# Minibinder design against a Tetrasphaera jenkinsii PKD domain-containing protein

Target, PKD domain-containing protein from Tetrasphaera jenkinsii: MAMITDAFHKTPLAAPQLTMQPPGGKTLVTLPNFFQVSWPDRGVLPGELDTLSAADWFGMNITLKPELNSITYSFGDGSTVGPTLNLGGPYPSGDITKTFDEAGEFQVSADAVYTGWVSIDGSEWIEIPGTVAIAGTPERVSVKTARNSLYLS

Starting binder: MKEEIEELLKEIKEENPDINVRLEEEFEDEDDEELREGNQAGVIDALKLILEEGKEGDLKEVIKKRSKFADSPESQFGFDELFEELEKQQ

This is the structural model for those sequences.
């Protein structure tokens, strides 16, 4: 088990990618922004099987299955959302939203925590002890101001 | 889009001469165009609603309808932001 745990910790697990609406990394003070996690087409994805070389494992067929344990969203102003399994979604129904109170530049990111399972020579899945944290790439968000006023005079 | 806003406001003022609109934008020119367009689209949608409702209701009824979902979060912002000062006067 110790060697299998080490192999899981060295697995190139996929880092979450974060997108925002409005697009282009620009928004407004008080505008509710909508965030969504997606996965790159590189690395081992949540639920994707990773079969190790039998030559490195004494002829045994070791298959790893990573499982997403949580996402934590960080918005660059000290606020966070999570741990959660909610991957967000698009406007208007997405669950992961953020409103900025001040104009400025902010770094936003989503960080994943994985657990894993192992199958040895086609065995039933055995849970691997521990977790692996994978940081997502930060994205820059520029927050500006606009004010629209309707008034009677 | 500013031309459309001006035309709508002109039509609204024919029956409601007291109504005014002010847009205060801190946008840089071309870099912020998509955000500017979204905000202004929301303003246009709100002015069209006011024009449609001006003969049968008052601005309170228009304010109640402002929770309608727009096509994007930036146009929803533009729509909702327009009514914010008027609500404070109520």
């Amino acid at each position: 088990m110790a060697m299998i745990t080490d192999a899981f910790h060295k697995t190139p697990l996929a880092a979450p990618q974060l997108t925002m609406q409005p697009p282009g990394g620009k928004t407004l003070v008080t505008l509710p922004n909508f965030f969504q996690v997606s996965w790159p087409d590189r690395g081992v994805l949540p639920g994707e099987l990773d079969t190790l070389s039998a030559a490195d494992w004494f002829g045994m067929n070791i298959t790893l299955k990573p499982e997403l344990n949580s996402i934590t969203y960080s918005f660059g102003d000290g606020s966070t959302v999570g741990p959660t399994l909610n991957l967000g979604g698009p406007y208007p129904s997405g669950d992961i939203t953020k409103t900025f109170d001040e104009a400025g530049e902010f770094q936003v990111s989503a960080d994943a925590v994985y657990t894993g399972w192992v199958s040895i020579d086609g065995s039933e899945w055995i849970e691997i002890p521990g977790t692996v944290a994978i940081a997502g790439t930060p994205e820059r968000v520029s927050v500006k101001t606009a004010r629209n006023s309707l008034y009677l005079s | 889009m500013k031309e459309e806003i001006e035309e709508l406001l002109k039509e609204i003022k024919e029956e409601n001469p007291d109504i005014n609109v002010r847009l205060e934008e801190e946008f840089e020119d071309e870099d912020d165009e998509e955000l500017r367009e979204g905000n202004q689209a929301g303003v246009i949608d709100a002015l069209k609603l006011i024009l449609e409702e001006g003969k049968e209701g008052d601005l309170k009824e228009v304010i109640k309808k402002r929770s309608k979902f727009a096509d994007s979060p930036e146009s929803q912002f533009g729509f909702d932001e327009l009514f914010e000062e008027l609500e404070k006067q109520q």

All structures here are computed models, and the binding outcomes drawn from them are predictions rather than measurements.

## 1. L35A, E81P

In the starting binder, the first parent sequence, L35 in helix 2 rests against target P22, K26, T27 and L28, and E81 in helix 4 lies against target R147 and N148. Our read on L35A with E81P is a large predicted loss in affinity. The mutant has no reliable bound model. Alanine probably leaves a gap where leucine sat, and proline may disrupt helix 4, but their effects cannot be separated.

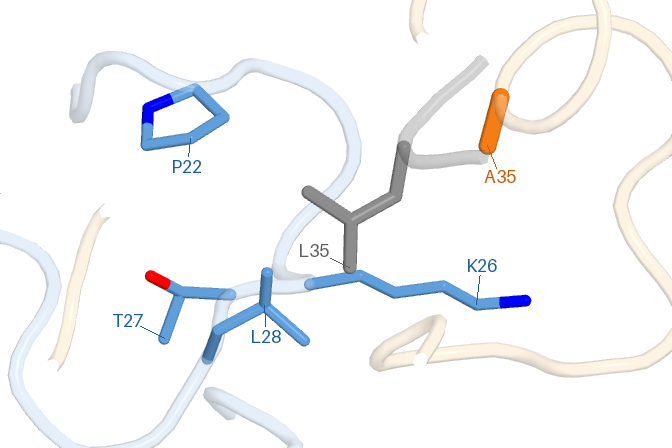
L35A, laid onto the parent's pose near target P22, K26, T27 and L28, with the old side chain gray, the new one orange and target residues blue. Only one of the repeated predictions is pictured each time, with dashes for its possible hydrogen bonds; a bond that most other predictions lack is treated as absent in the text.

## 2. E24A, Q89R

Binder loop residue E24 makes a backbone hydrogen bond with target R147, while Q89 only grazes target Y151 and L152. Due to E24A and Q89R, the modelled interaction is reinforced, and this mutant becomes the parent sequence. A24 sits against target A146 and R147, its backbone bonding to N148, and R89 leans on target L152. Binder E26 trades its bonds to target T145 for contact with A146. The small alanine may let the loop settle closer, though arginine could also contribute.

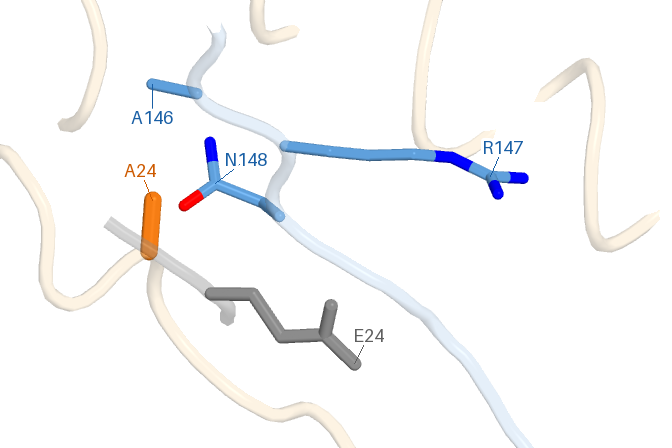
E24A beside target A146, R147 and N148.

## 3. L23Q, A70E

Binder loop residues L23 and A70 lightly brush target N148 and Y91, respectively. Given L23Q and A70E, the mutant is expected to fall short of the parent sequence in binding. Q23 hydrogen-bonds to target N148 and the E70 backbone to target Y91, but binder E26 leaves target A146. The added bonds may not repay the cost of taking polar groups out of water.

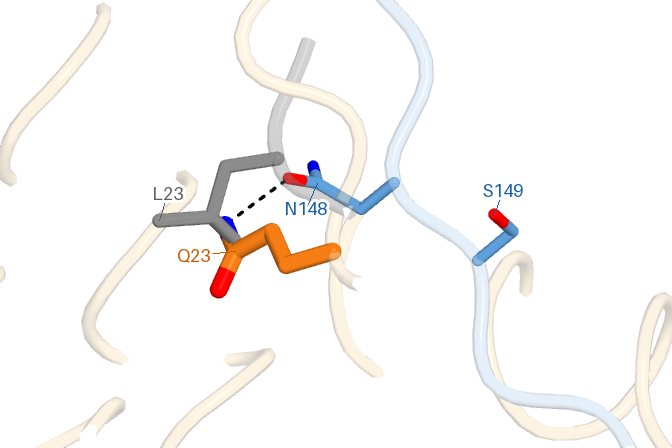
L23Q near target N148 and S149, with the old binder laid onto the new pose.

## 4. E26L, P73G

Binder loop residue E26 bonds through its backbone to target K144 and contacts T145 and A146. P73, in helix 4, nestles against target Q21, P22, F34 and Y91. With E26L and P73G, the predicted interaction suffers badly. No dependable pose emerges. Glycine removes a rigid ring from a partly aromatic patch and may loosen the helix, although the leucine could share the blame.

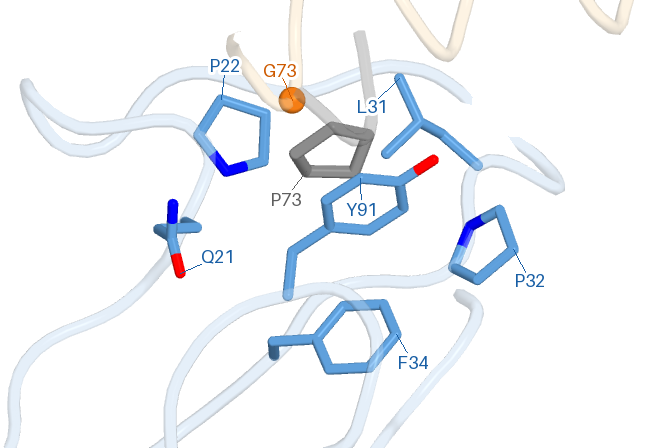
P73G, laid onto the parent's pose among target Q21, P22, L31, P32, F34 and Y91.

## 5. D32P, F77A

Binder D32 in helix 2 forms salt bridges with target K26 and K144, and F77 in helix 4 covers target L28 and L31. In the D32P, F77A mutant, binding is predicted to be far weaker than in the parent sequence. The complex cannot be modelled with confidence. Losing the charge, straining helix 2 and uncovering the target's leucines are all plausible causes.

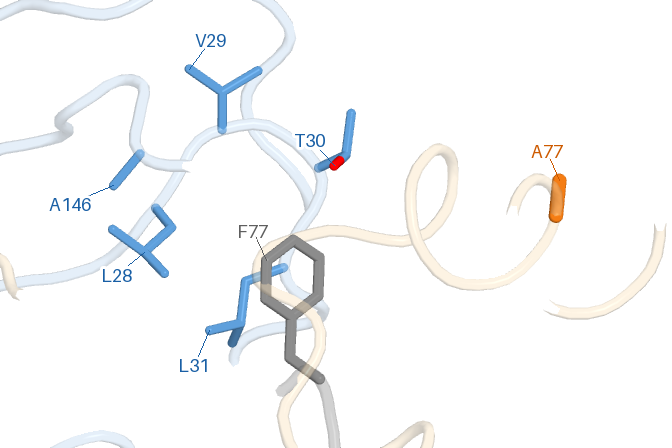
F77A, laid onto the parent's pose near target L28, V29, T30, L31 and A146.

## 6. D18H, D31E

Binder D18, just before strand 1, pairs its backbone with target S153, while D31 in helix 2 has only marginal contact with target K26. Our read on D18H with D31E is probably a steep loss in affinity. H18 loses the pairing, and E31 stays marginal. Binder I19 also leaves target L150, and A24 lets go of target A146 and N148. These losses suggest that the strand and the loop after it are less well seated.

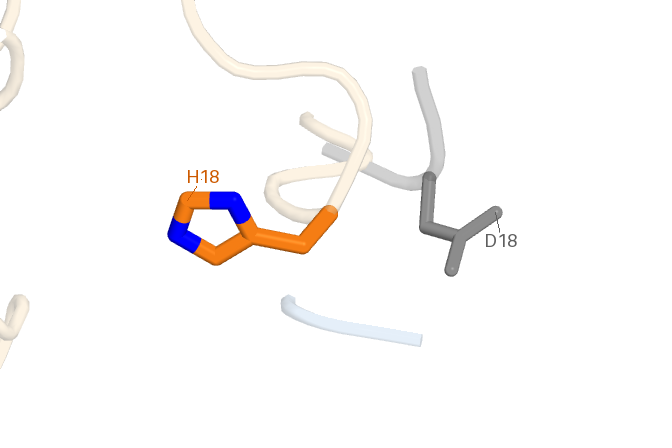
D18H, with the old binder laid onto the new pose and no target residue close enough to draw.

## 7. E56S, E85D

Binder loop residue E56 has no consistent contact with the target. E85 in helix 4 forms a salt bridge with target R147 and lies against L150. Due to E56S and E85D, the computed interaction is strengthened, making this the new parent sequence. D85 keeps those contacts and adds a hydrogen bond to the target's L150 backbone, although binder E81 eases off target N148. The shorter acid seems well placed to reach arginine and backbone together. S56 stays off the interface, but an indirect contribution is possible.

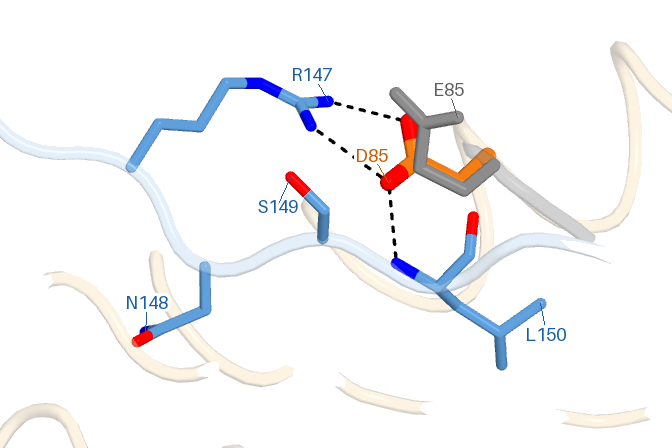
E85D beside target R147, N148, S149 and L150.

## 8. D18E, E34M, I50N, E74V

Binder D18 pairs with target S153. In helix 2, E34 touches target P23 and I50 skims target L150, while E74 in helix 4 rests on target P22. Given D18E, E34M, I50N and E74V, the mutant is expected to bind much less well than the parent sequence.

The pose shifts. E18 keeps its pairing and N50 meets target L150, but M34 moves onto target Q21, P22 and Y91, and V74 drifts toward target V29 and T30. Binder P73 loses target Q21, and D32 loses its bridge to target K144. Methionine may be competing for the patch that helix 4 occupies.

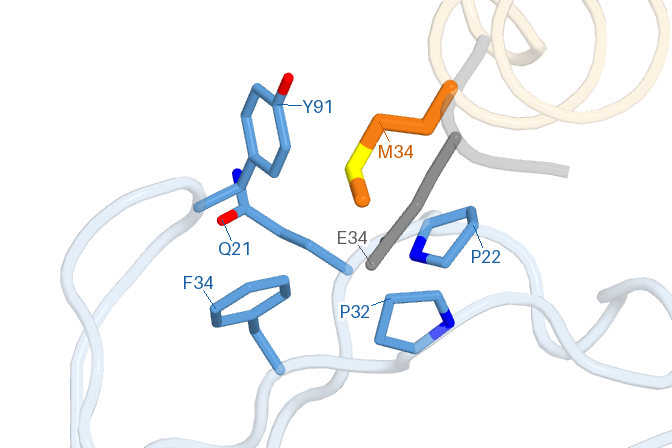
E34M near target Q21, P22, P32, F34 and Y91, with the old binder laid onto the new pose.

## 9. I19S, A24E, F27A, F77M

Binder I19 in strand 1 contacts target L150 and L152, and A24 sits against target A146, R147 and N148. Loop residue F27 covers target L28 and A146, and F77 covers target L28, T30 and L31. With I19S, A24E, F27A and F77M, the modelled interaction suffers heavily.

S19 and A27 fall out of contact, and the binder's D18 and N20 lose their bonds to target S153. M77 still reaches target L28 and L31, and E24 gains hydrogen bonds to target S149 and Y151. Those bonds apparently cannot replace the lost hydrophobic packing.

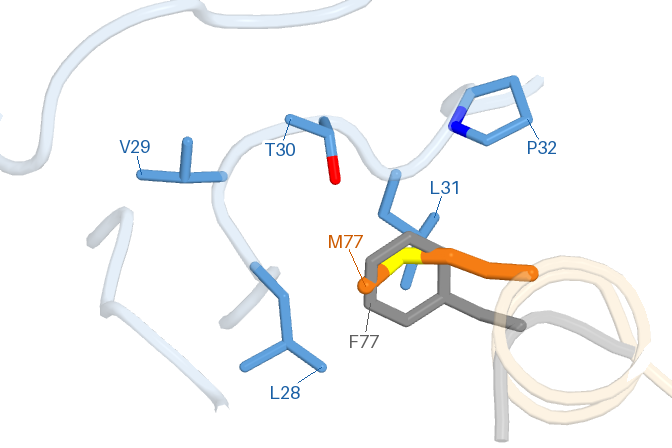
F77M beside target L28, V29, T30, L31 and P32.

## 10. P73K, Q76T

Binder P73 fits against target Q21, F34 and Y91, and nearby Q76 lies along and hydrogen-bonds to that tyrosine. In the P73K, Q76T mutant, the predicted grip on the target is much weaker than in the parent sequence. No trustworthy pose is found. A long, charged lysine probably suits the aromatic patch poorly, and threonine may be too short to reach target Y91.

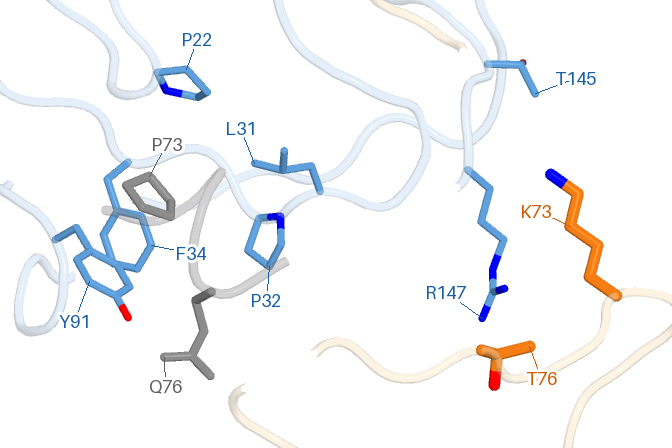
P73K and Q76T, laid onto the parent's pose near target P22, L31, P32, F34, Y91, T145 and R147.

## 11. Q76R, L82I

In helix 4, binder Q76 contacts and hydrogen-bonds to target Y91, and L82 rests on target L150. Our read on Q76R with L82I is probably no real difference in affinity, so the parent sequence stays. R76 drops the hydrogen bond but still lies against the tyrosine, and I82 keeps the leucine contact. Packing may matter more here than that bond.

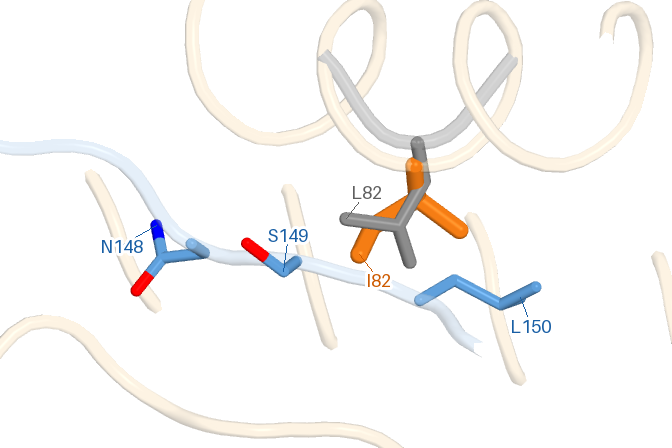
L82I beside target N148, S149 and L150.

## 12. L49I, I63L, Q76R, L82I

Binder L49 in helix 2 and I63 in helix 3 make no lasting target contact, while Q76 and L82 meet target Y91 and L150 as before. Due to L49I, I63L, Q76R and L82I, the predicted interaction is reinforced, and all four pass into the parent sequence.

R76 and I82 behave as in mutant 11, and I49 and L63 remain off the interface. Binder V21 gains target L150 and E81 regains target N148, while I19 loses target L152. Since Q76R with L82I was neutral, the gain points to the added pair, perhaps through repacking within the binder.

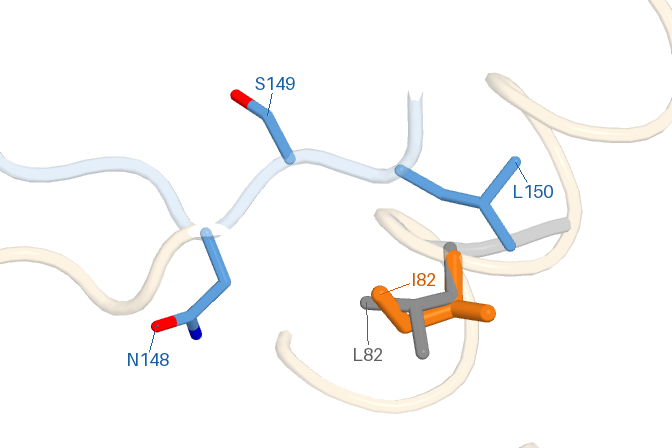
L82I in this mutant, beside target N148, S149 and L150.

## 13. R22F, F27E, V43T, E81Q

Binder R22 in strand 1 pairs its backbone with target S149, and F27 covers target L28 and A146. V43 in helix 2 touches target N148, while E81 hydrogen-bonds to that asparagine and lies against R147. Given R22F, F27E, V43T and E81Q, the mutant is expected to fall far short of the parent sequence.

F22 keeps the pairing and adds contact with target Y151, but E27 disengages, T43 hardly reaches target N148 and Q81 retains only target R147. Binder N39 also loses its bond to target N148. Uncovering target L28 and dismantling the network around N148 probably outweigh the new aromatic contact.

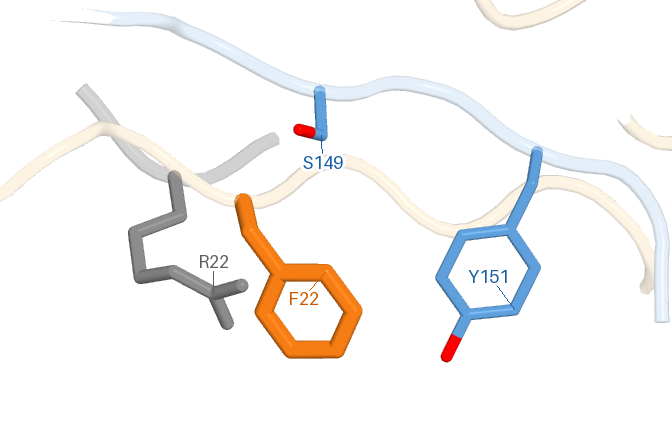
R22F beside target S149 and Y151.

## 14. F77K, E81K

Binder F77 covers target L28, T30 and L31, and E81 engages target R147 and N148. With F77K and E81K, the computed interaction suffers severely. The model yields no convincing complex. K77 would bring charge to a hydrophobic patch, and K81 would face the like charge of target R147, so either could be responsible.

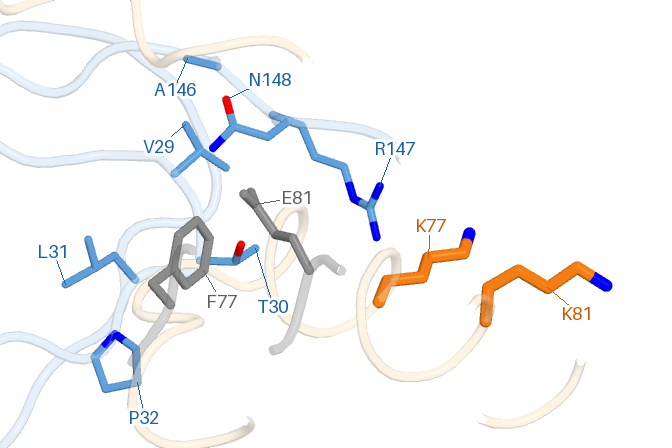
F77K and E81K, laid onto the parent's pose near target V29, T30, L31, P32, A146, R147 and N148.

## 15. D32Q, E74Q

Binder D32 bridges target K26 and K144, and E74 rests on target P22. In the D32Q, E74Q mutant, binding is predicted to be weaker than in the parent sequence. Q32 still touches target K26 but forms no salt bridge, whereas Q74 keeps its proline contact. The missing charge at binder position 32 is the likelier cause.

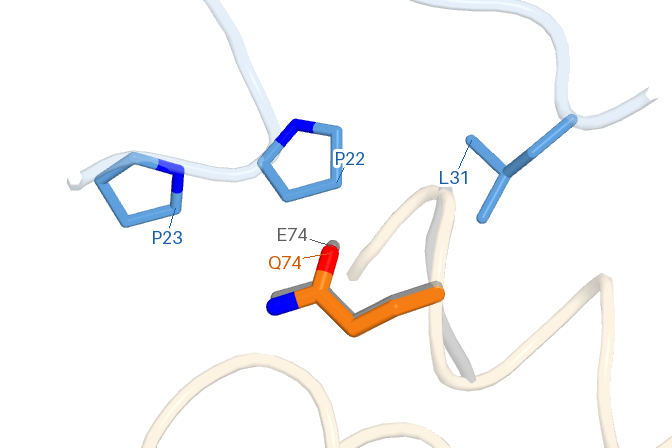
E74Q beside target P22, P23 and L31.

## 16. E26Y, I82Q

Binder E26 bonds through its backbone to target K144 and contacts A146, while I82 rests on target L150. Our read on E26Y with I82Q is a large predicted loss in affinity. Y26 merely brushes target N148, and Q82 has only faint contact around target L150. Binder A24 leaves target A146, and E81 and D85 lose hydrogen bonds to target N148 and L150. Tyrosine may displace the loop, and polar glutamine is probably a poor partner for leucine.

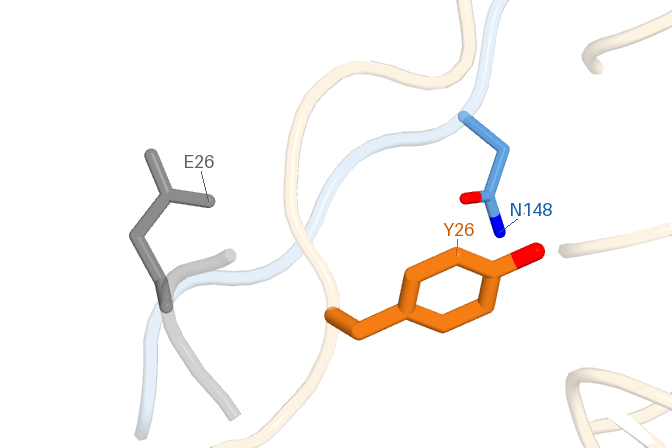
E26Y near target N148, with the old binder laid onto the new pose.

## 17. D31V, L35H

In helix 2, binder D31 grazes target K26, and L35 fills the space against target P22, K26, T27 and L28. Due to D31V and L35H, the modelled interaction is badly undermined. H35 bonds to the target's K26 backbone but gives up T27 and L28, while V31 moves onto target L28 and K144. Strand 1 slips register, pairing binder N20 with target S153 and R22 with target Y151. A poorer fit at position 35 may shift the whole binder.

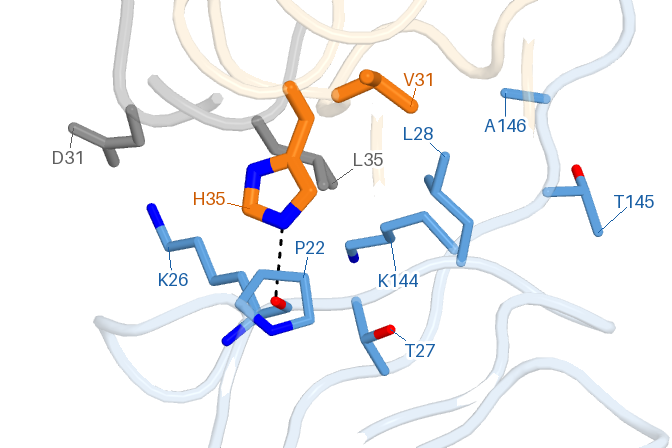
L35H and D31V near target P22, K26, T27, L28, K144, T145 and A146.

## 18. I19K, N20D, R22M, K68Q

In strand 1, binder I19 contacts target L150, N20 pairs with target Y151 and bonds to S153, and R22 pairs with target S149. K68 in helix 3 just reaches target Y91. Given I19K, N20D, R22M and K68Q, the mutant is expected to bind far more weakly than the parent sequence.

The strand slips again, with D20 pairing with target S153 and M22 with target Y151. K19 ends up by target S153, and Q68 stays peripheral. Losing the hydrophobic anchor at position 19 may favor the slip, though mutant 17 shows it can occur with isoleucine present.

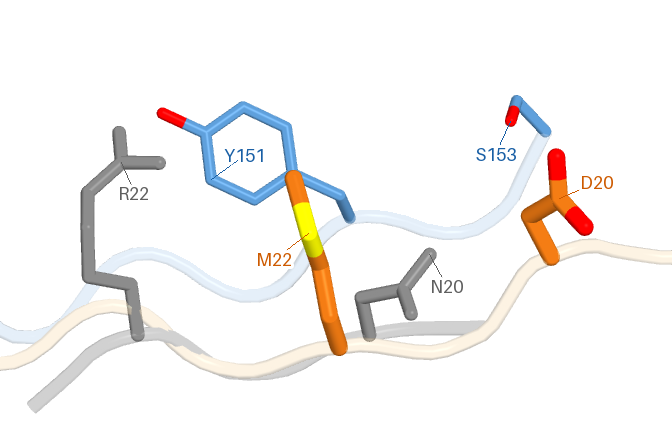
N20D and R22M near target Y151 and S153, with the old binder laid onto the new pose.

## The resulting design

The best design is mutant 12, which carries E24A, L49I, E56S, I63L, Q76R, L82I, E85D and Q89R. It has a confidently modelled interface and is predicted to bind far better than the starting binder.

Final sequence: MKEEIEELLKEIKEENPDINVRLAEEFEDEDDEELREGNQAGVIDALKIILEEGKSGDLKEVLKKRSKFADSPESRFGFDEIFEDLEKRQ

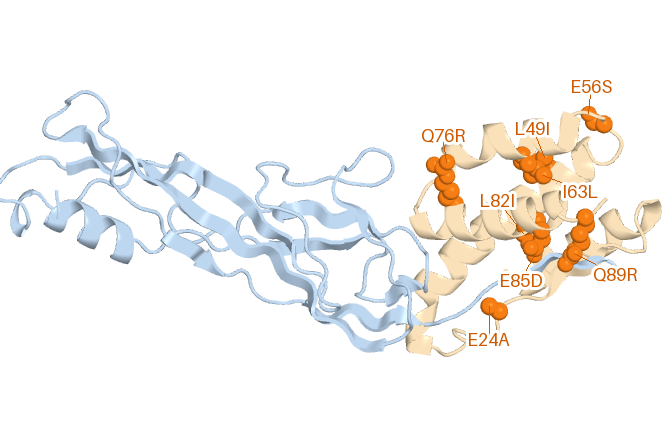
The whole final complex, with the target pale blue, the binder pale orange and side chains that differ from the start as orange spheres.

## What the target wants

Every mutant combines substitutions, so preferences at single positions are inferences. The predictions favor a binder strand held in register, with the backbones of positions 18, 20 and 22 paired to target S153, Y151 and S149, followed by a small alanine at 24.

They also favor hydrophobic cover for the target's nonpolar patches. Binder I19, V21 and leucine or isoleucine at 82 gather around target L150, while F27, L35 and F77 surround target L28. Binder P73 fits against target F34 and Y91, with glutamine or arginine at 76 alongside.

Acidic side chains suit the target's basic residues: binder D32 for target K26 and K144, and E81, E84 and D85 near target R147. Binder N39, V43 and E81 enclose target N148.

The predictions argue against shrinking the hydrophobic anchors or making them polar, neutralizing D32, replacing E26 with a bulky hydrophobic residue, or putting proline at helical positions 32 and 81. Extra hydrogen bonds do not appear to compensate for lost packing or a slipped strand.